Biochemist: The target is an HTH dtxR-type domain-containing protein from unclassified Lachnospiraceae, possibly just one domain of it.

Target sequence: MKKKKSVEDYLKTVYILSKNKDVHGADIARAIGVSRPTVCVSLKALEEEGYILMDDAREVHLTEKGLQIAEETYERHNTLC

Starting antibody Fv: VH: EVQLVESGGGLVQPKGSLKLSCAASGFIFSYNNMNWVRQAPGKGLEWVARINSKPHGYVTYYADSVKDRFTISRDDSQSMLYLQMNNLKTEDTAMYYCVRGFSKYWGQGTSVTVSS VL: DIQMTQSPASLSASVGETVTITCRASGNIDGDVAWFQQKQGKSPQLLVYNADDLADGVPSRFSGSGSGTQYSLKINSLQPEDFGSYYCQHGDEPPYTFGGGTKLEIK

Co-folded model of the target and the binder:
Amino acid sequence: MKKKKSVEDYLKTVYILSKNKDVHGADIARAIGVSRPTVCVSLKALEEEGYILMDDAREVHLTEKGLQIAEETYERHNTLC
Amino acid sequence: EVQLVESGGGLVQPKGSLKLSCAASGFIFSYNNMNWVRQAPGKGLEWVARINSKPHGYVTYYADSVKDRFTISRDDSQSMLYLQMNNLKTEDTAMYYCVRGFSKYWGQGTSVTVSS
Amino acid sequence: DIQMTQSPASLSASVGETVTITCRASGNIDGDVAWFQQKQGKSPQLLVYNADDLADGVPSRFSGSGSGTQYSLKINSLQPEDFGSYYCQHGDEPPYTFGGGTKLEIK
């Protein structure tokens, strides 16, 4: 089972990146500092759990479920900081 | 399969108004940022406007050349993108393309001619 | 605002040649560059995104490169279907400007 911290990091990253650009695995890999294959495995798991949708253009989108977690994670960081 | 079909183009006089539509299908429209890009006859591509997806609060952006005259909008329930064009100028004459995100999927375009 | 300066504006080449088209950004765009091909009378088609990622279905003779402010599209072994217009676009922050275009013609 994937650790909750890793899930929250991925979803927050997608949330931040998608404000100004279309998000692909390569963008997430650069932002988090991990390899593209590692991101690919993690994104597949996140999609299976319903947090993201990867579309036919290989773009990564938050579902409503994923967005809720991403927003909560983002707000928690801002409040504590 | 992803489809983007623009409509609403035509001939209009300077200072007139026109509303373009783009019907989208084959993807979850509400998750996608959408853009309008135009191309004047014999000229290059010019980005016109963007509206962000629902997760990002539908924030809008405009090129300086159209700011305060054009309004981008969307109706996620009908999977429609719009461009309201007011106070049209001859310089607005172009093919207008509906574009999903920044890159992959472009419509066939709808032609707008602003003739004095 | 970031401006994209694309060169050359036009280029003549023969089938089988290798050509390179460049775009220079007026500020750092951190690899957020896409390249498009447009045939006369058609909508643009994506070739490359994120500076060096090839879009699905695009032949491997196309490649992108660059970093910072300088970016290139290279076409190896030109085919008859490669003639047309090419554009770069940055996606870093609004306005998402295009380069001025390169018309690639058969010699």
């Amino acid at each position: 089972m994937k650790k909750k911290k890793s899930v929250e990091d991925y979803l927050k990253t997608v949330y931040i990146l998608s404000k100004n650009k279309d998000v692909h695995g390569a963008d997430i890999a650069r932002a988090i500092g991990v390899s593209r294959p590692t991101v690919c495995v993690s994104l597949k798991a996140l999609e299976e759990e319903g947090y993201i949708l990867m579309d036919d253009a290989r773009e990564v989108h938050l579902t409503e479920k994923g967005l809720q977690i991403a927003e909560e994670t983002y707000e928690r960081h801002n409040t504590l900081c | 399969e992803v489809q983007l079909v623009e409509s609403g183009g035509g001939l209009v006089q300077p200072k007139g108004s026109l509303k373009l539509s783009c019907a989208a299908s084959g993807f979850i429209f509400s998750y996608n940022n959408m853009n309008w890009v135009r191309q004047a006859p014999g000229k290059g591509l010019e980005w016109v406007a963007r509206i962000n997806s629902k997760p990002h609060g539908y924030v809008t952006y405009y090129a300086d050349s159209v700011k305060d005259r054009f309004t981008i909008s969307r109706d996620d329930s009908q999977s429609m993108l719009y461009l309201q064009m007011n106070n049209l100028k001859t310089e607005d004459t172009a093919m207008y393309y509906c574009v999903r995100g920044f890159s992959k999927y472009w419509g066939q375009g709808t032609s707008v001619t602003v003739s004095s | 605002d970031i401006q994209m300066t694309q060169s050359p504006a036009s280029l003549s080449a023969s089938v089988g040649e290798t050509v390179t088209i460049t775009c220079r950004a007026s500020g750092n765009i951190d690899g957020d560059v896409a390249w498009f091909q447009q045939k006369q009378g058609k909508s643009p088609q994506l070739l490359v995104y994120n500076a060096d990622d090839l879009a699905d279905g695009v032949p491997s003779r196309f490649s992108g490169s660059g970093s910072g402010t300088q970016y290139s599209l290279k076409i190896n072994s030109l085919q008859p279907e490669d003639f047309g217009s090419y554009y770069c676009q940055h996606g870093d922050e609004p306005p998402y400007t295009f380069g001025g275009g390169t018309k690639l013609e058969i010699k």

How does it sit?

Structural biologist: Numbering sequentially along each chain, heavy I28 and Y31 rest on the target's strands around L53. Heavy CDR-H2 meets the helix at target S18 and K19, while CDR-H3 touches the loops around target D22 and D56. Light-chain aspartates pair with target K21, R36 and R58. Every structure and every change in binding here is computed, not measured.

Biochemist: The first variant combines light Y49->F and D92->E. The tyrosine lies against target H24, and the aspartate grazes target N20. Does that help or hurt?

Structural biologist: Neither, by prediction, so the starting design remains the current lead. Light F49 touches target H24 and R58, and the longer light E92 forms a salt bridge with target K21, without an evident net benefit.

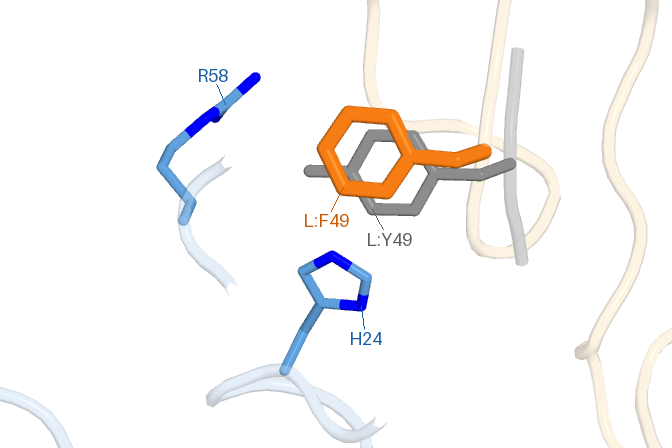
Light Y49->F beside target H24 and R58, with the old side chain gray, the new one orange and target residues blue. Only one of the repeated predictions is pictured each time, with dashes for its possible hydrogen bonds; a bond that most other predictions lack is treated as absent in the text.

Biochemist: Heavy F102, in CDR-H3, covers target N20, K21 and D22, its backbone hydrogen-bonding to D22. Is binding preserved, improved or reduced by F102->G?

Structural biologist: Improved, the predictions say, making this the current lead. The glycine backbone bonds to target D22 and E59. Heavy R50 now touches target K21, heavy Y61 bonds to the target K19 backbone, and the light D30 backbone bonds to target R30. Removing the ring probably lets the antibody settle closer.

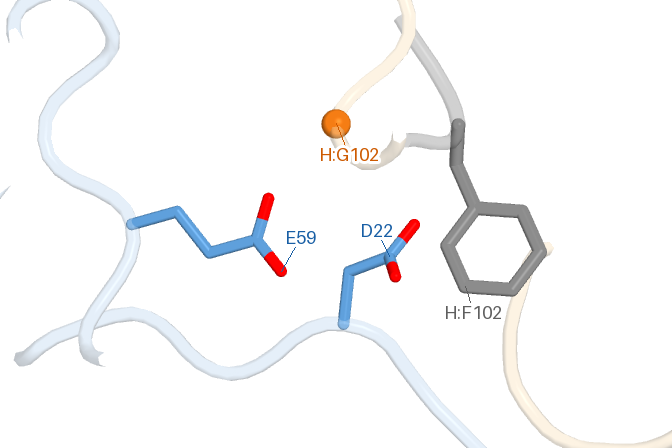
Heavy F102->G with target D22 and E59, the old binder overlaid on the new pose.

Biochemist: Heavy R100 forms salt bridges with target D55 and D56. Is the R100->K variant stronger or weaker than the current lead?

Structural biologist: Weaker, as modelled. Lysine pairs only with target D55. Arginine's broad guanidinium group seems better able to span neighboring carboxylates.

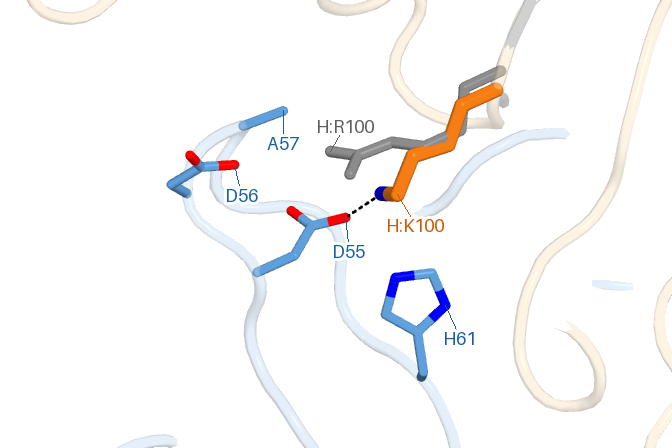
Heavy R100->K near target D55 and D56.

Biochemist: Light D92, in CDR-L3, only brushes target N20 and K21. What happens with D92->N?

Structural biologist: Predicted binding improves, and we keep the substitution. Asparagine is just as peripheral, though light D32 now lies against target K21. Shedding a charge from an acidic light-chain surface may help, but the contacts don't really explain the gain.

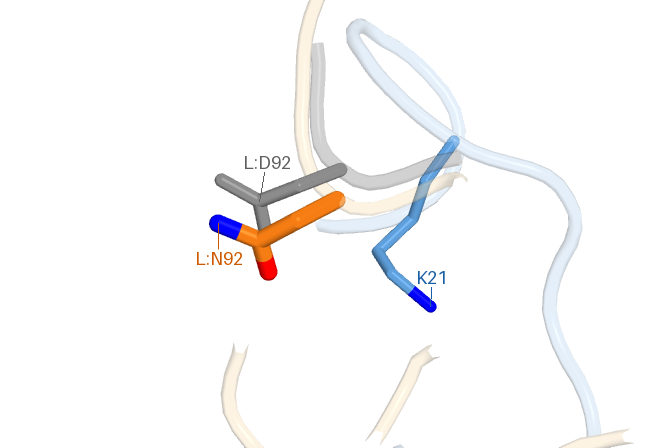
Light D92->N beside target K21.

Biochemist: Heavy N32, in CDR-H1, has slight contact with target D55 and H61. Does N32->R loosen the hold?

Structural biologist: Yes, the predicted hold is reduced. Arginine forms salt bridges with target D55 and E59 and both touches and hydrogen-bonds to H61, but heavy Y31 no longer rests on that histidine. Crowding may outweigh the attractive charge pairing.

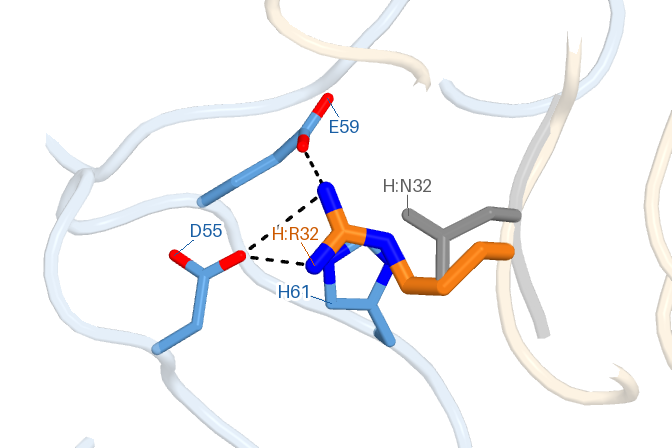
Heavy N32->R among target D55, E59 and H61.

Biochemist: Light D32 lies against target K21 and pairs with its charge, but is also near target D27. Does D32->G help or hurt?

Structural biologist: Neither, computationally, and the aspartate stays. Glycine makes no lasting contact, while light Y96 gains contact with target N20. Losing an attraction and a repulsion together may roughly cancel.

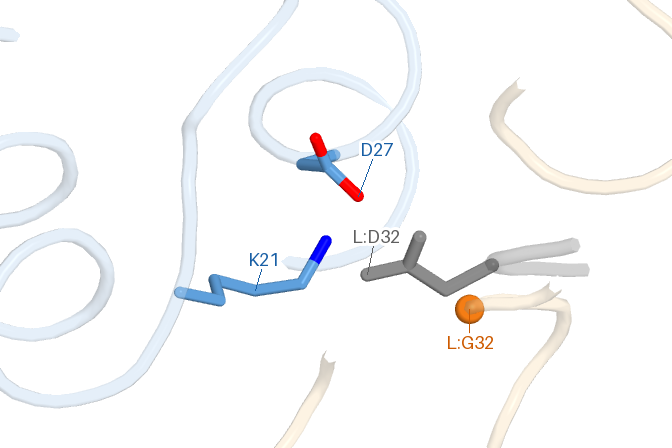
Light D32->G near target K21 and D27.

Biochemist: Heavy N52 hydrogen-bonds to the target K19 backbone, and light E93 skims target N20. Where do heavy N52->Q and light E93->Y leave binding?

Structural biologist: Improved in the prediction, and both enter the current lead. The longer glutamine reaches the backbone of target S18 as well as K19, and the tyrosine ring lies on target N20. Either could contribute, since they arrive together.

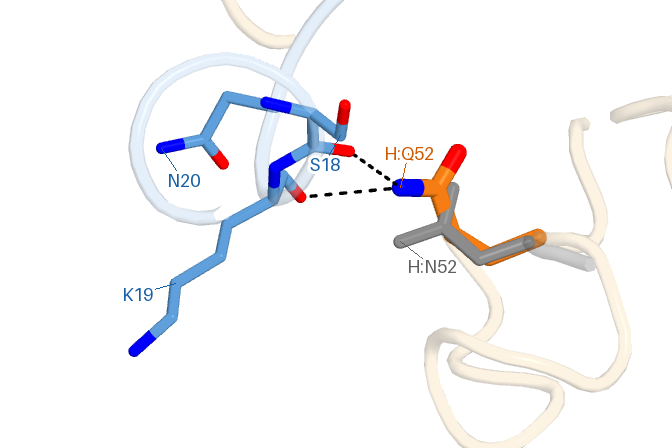
Heavy N52->Q with target S18, K19 and N20.

Biochemist: Heavy R50 now has a salt bridge with target D22, while heavy K104 bonds to the target D56 backbone and touches A57. Is a variant with R50->H and K104->R stronger or weaker?

Structural biologist: Much weaker, by prediction. Neither new residue keeps a stable contact. Heavy N33, Q52 and Y61 also lose hydrogen bonds to target D22, S18 and K19, respectively, despite new contacts from heavy H56 and light Y49. Short, mostly neutral histidine is a poor stand-in for arginine, though the substitutions can't be judged separately.

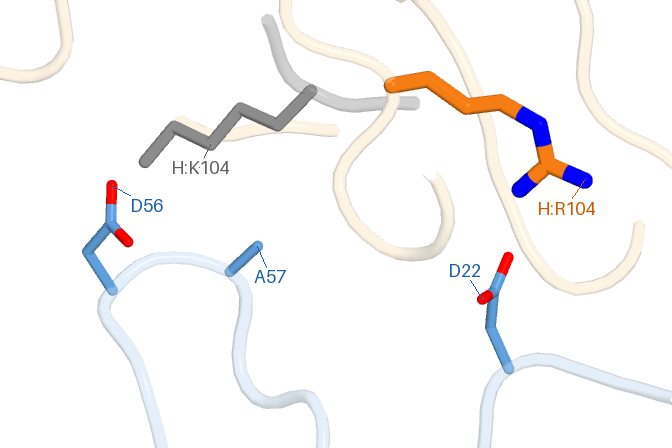
Heavy K104->R, with target D22, D56 and A57.

Biochemist: Back to heavy R100 and its pairing with target D55 and D56. What happens with R100->I?

Structural biologist: Computed binding gets far weaker. Isoleucine finds no steady partner, and light D56 loses its salt bridge to target R58. Alongside the lysine result, this suggests the acidic patch needs both positive charge and arginine's shape.

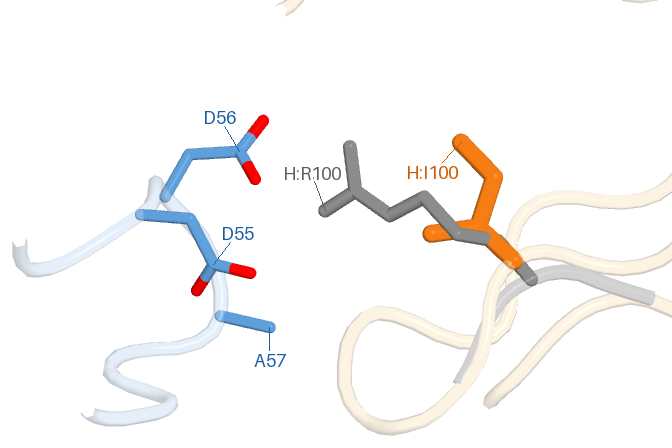
Heavy R100->I near target D55, D56 and A57.

Biochemist: Heavy N32 grazes target D55 and H61, and light D56 pairs with target R58. Do heavy N32->D and light D56->Y reduce the hold?

Structural biologist: Yes, the modelled hold drops sharply. Heavy D32 hydrogen-bonds to target H61 but sits near the like charges of target D55 and E59, and light Y56 has no persistent contact. Heavy I28 and R100 gain some packing, yet repulsion and the lost salt bridge plausibly outweigh it.

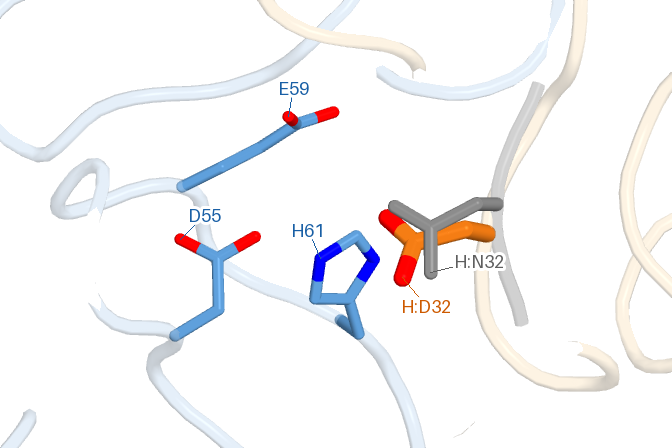
Heavy N32->D among target D55, E59 and H61.

Biochemist: Light Y96, in CDR-L3, hydrogen-bonds to the target N20 backbone. Does Y96->W help or hurt?

Structural biologist: It is predicted to hurt. Tryptophan keeps that bond, but heavy Y61 loses its bonds to target N20 and the K19 backbone. The different ring may disturb how the heavy and light chains meet this helix end.

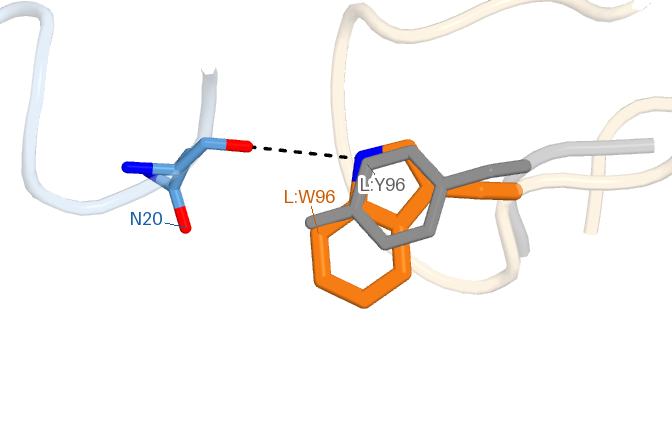
Light Y96->W beside target N20.

Biochemist: In CDR-H2, heavy P55 just reaches target L67, and heavy H56 rests on target S18. Is binding preserved, improved or reduced with P55->I and H56->L?

Structural biologist: Improved, as computed, and this becomes the current lead. Isoleucine nestles against target E64 and L67, and leucine maintains the S18 contact, although heavy Y61 loses its bond to target N20. Better nonpolar packing against these helices is a likely reason, with the credit belonging to the pair.

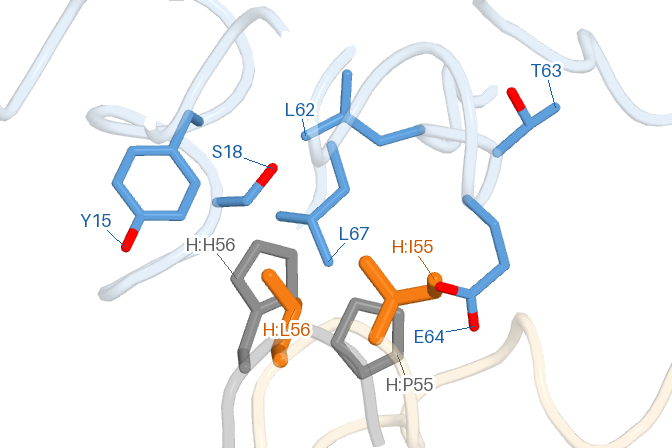
Heavy P55->I and H56->L near target S18, E64 and L67.

Biochemist: Light D53 forms a salt bridge with target R36, and light Y96 bonds to the target N20 backbone. Stronger or weaker with D53->Q and Y96->T?

Structural biologist: Weaker in the model. Neutral glutamine merely brushes target A26 and R36, threonine appears too short to reach, and heavy Y61 again lets go of target K19. Either substitution could be responsible.

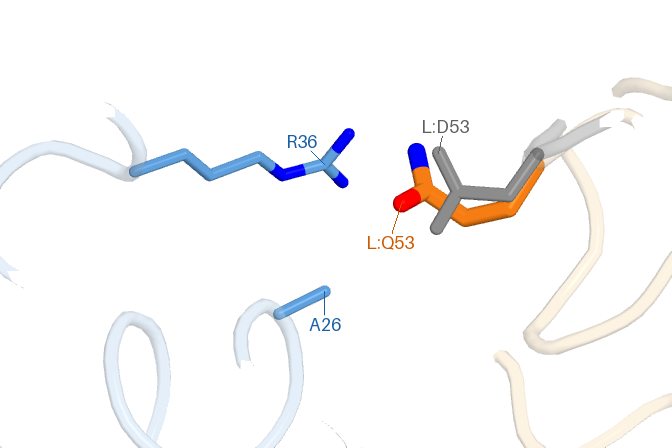
Light D53->Q near target A26 and R36.

Biochemist: Heavy Y31 covers target L53, H61 and T63, with a backbone bond to H61. Heavy N33 hydrogen-bonds to target D22. What happens with Y31->Q and N33->S?

Structural biologist: Predicted binding is roughly unchanged, so neither is kept. Glutamine retains the backbone bond without the ring's packing, and serine hardly reaches target D22. Heavy I55 gains contact with target T63, perhaps partly compensating.

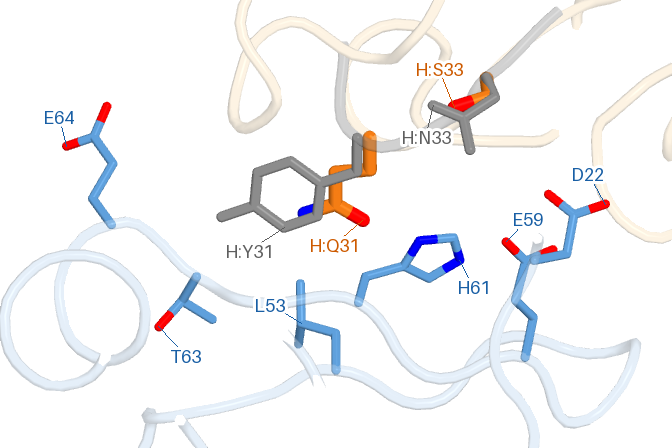
Heavy Y31->Q and N33->S with target D22, L53, H61 and T63.

Biochemist: Again heavy N33 bonds to target D22, and heavy R100 pairs with target D55 and D56. Do N33->K and R100->Q weaken the hold?

Structural biologist: Yes, the expected hold is much reduced. Lysine forms salt bridges with target D22 and E59, but glutamine only skims D55 and E59, and heavy G102 loses its backbone bond to D22. New contacts from heavy L56, heavy K104 and light N50 don't rescue it. Losing the arginine is the likeliest cause, given the earlier variants, though lysine may contribute.

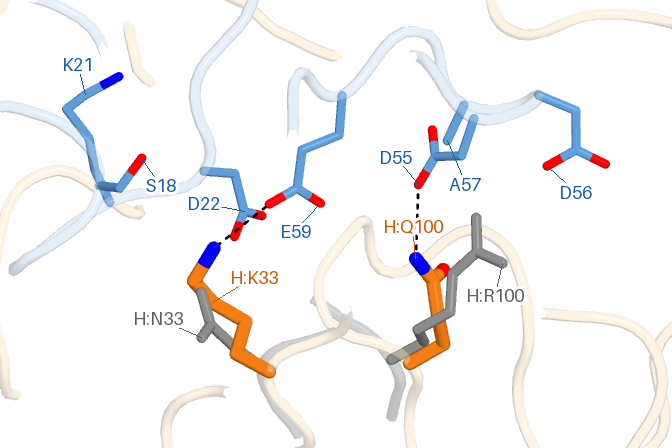
Heavy N33->K and R100->Q with target D22, D55, D56 and E59.

Biochemist: Light N50, in CDR-L2, lightly touches target K21, H24, A26 and D27. Does N50->H help or hurt?

Structural biologist: Neither, by prediction, and the asparagine stays. Histidine rests on target A26 and hydrogen-bonds to D27, while light D30 gains packing on target R30. Why these contacts bring no benefit is unclear.

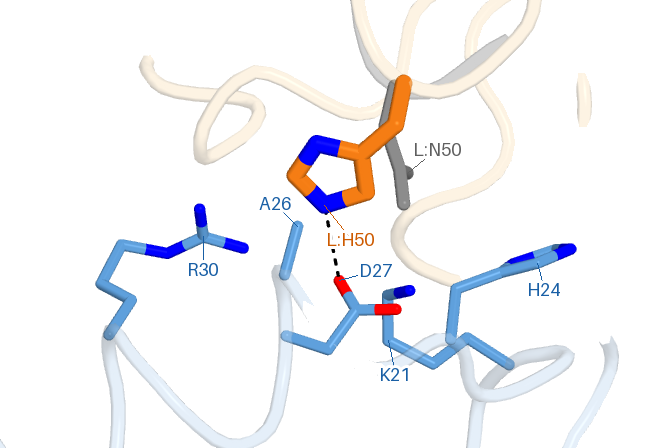
Light N50->H near target H24, A26 and D27.

Biochemist: Light D56 has its salt bridge with target R58. Is binding preserved, improved or reduced by D56->G?

Structural biologist: Preserved, as modelled, and the current lead stands. Glycine makes no stable contact, so that bridge seems dispensable. This points toward heavy N32->D as the trouble in the earlier pair, although tyrosine at light 56 could have its own cost.

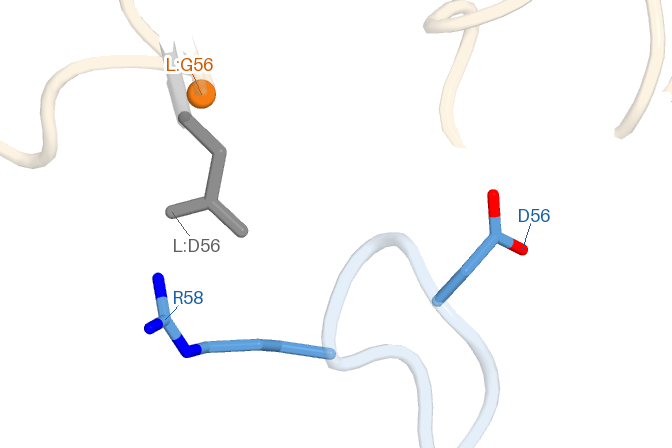
Light D56->G with target D56 and R58.

Biochemist: Which design comes out best overall?

Structural biologist: The one carrying heavy N52->Q, P55->I, H56->L and F102->G with light D92->N and E93->Y. It is predicted to bind far better than the start, with a confidently modelled interface.

Final sequences: VH: EVQLVESGGGLVQPKGSLKLSCAASGFIFSYNNMNWVRQAPGKGLEWVARIQSKILGYVTYYADSVKDRFTISRDDSQSMLYLQMNNLKTEDTAMYYCVRGGSKYWGQGTSVTVSS VL: DIQMTQSPASLSASVGETVTITCRASGNIDGDVAWFQQKQGKSPQLLVYNADDLADGVPSRFSGSGSGTQYSLKINSLQPEDFGSYYCQHGNYPPYTFGGGTKLEIK

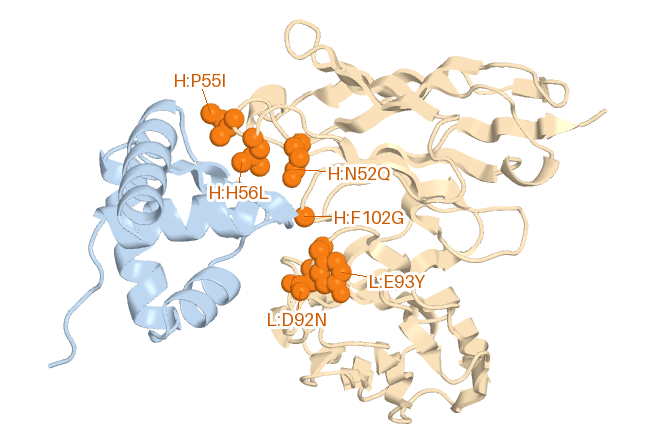
The final complex, with the target pale blue, the binder pale orange and side chains that differ from the start as orange spheres.

Biochemist: So what does this target want from a binder?

Structural biologist: The predictions most clearly favor arginine at heavy 100, facing target D55 and D56, and glycine at heavy 102, where the backbone meets target D22 and E59. Around target S18 to N20, they favor hydrogen bonds to the backbone from heavy Q52, heavy Y61 and light Y96, with neutral asparagine at light 92.

Evidence from paired substitutions supports aliphatic side chains at heavy 55 and 56 against the target's helices and a ring at light 93 on target N20. It also supports keeping heavy R50 for target D22, heavy K104 by target A57 and light D53 for target R36. Light 32, 50 and 56 look more tolerant.

The predictions argue against replacing heavy R100, even with lysine, restoring a ring at heavy 102, or swapping light Y96 for tryptophan. Heavy 32 appears best left small and neutral, since even well-matched charges there can come at the cost of a neighbor's fit.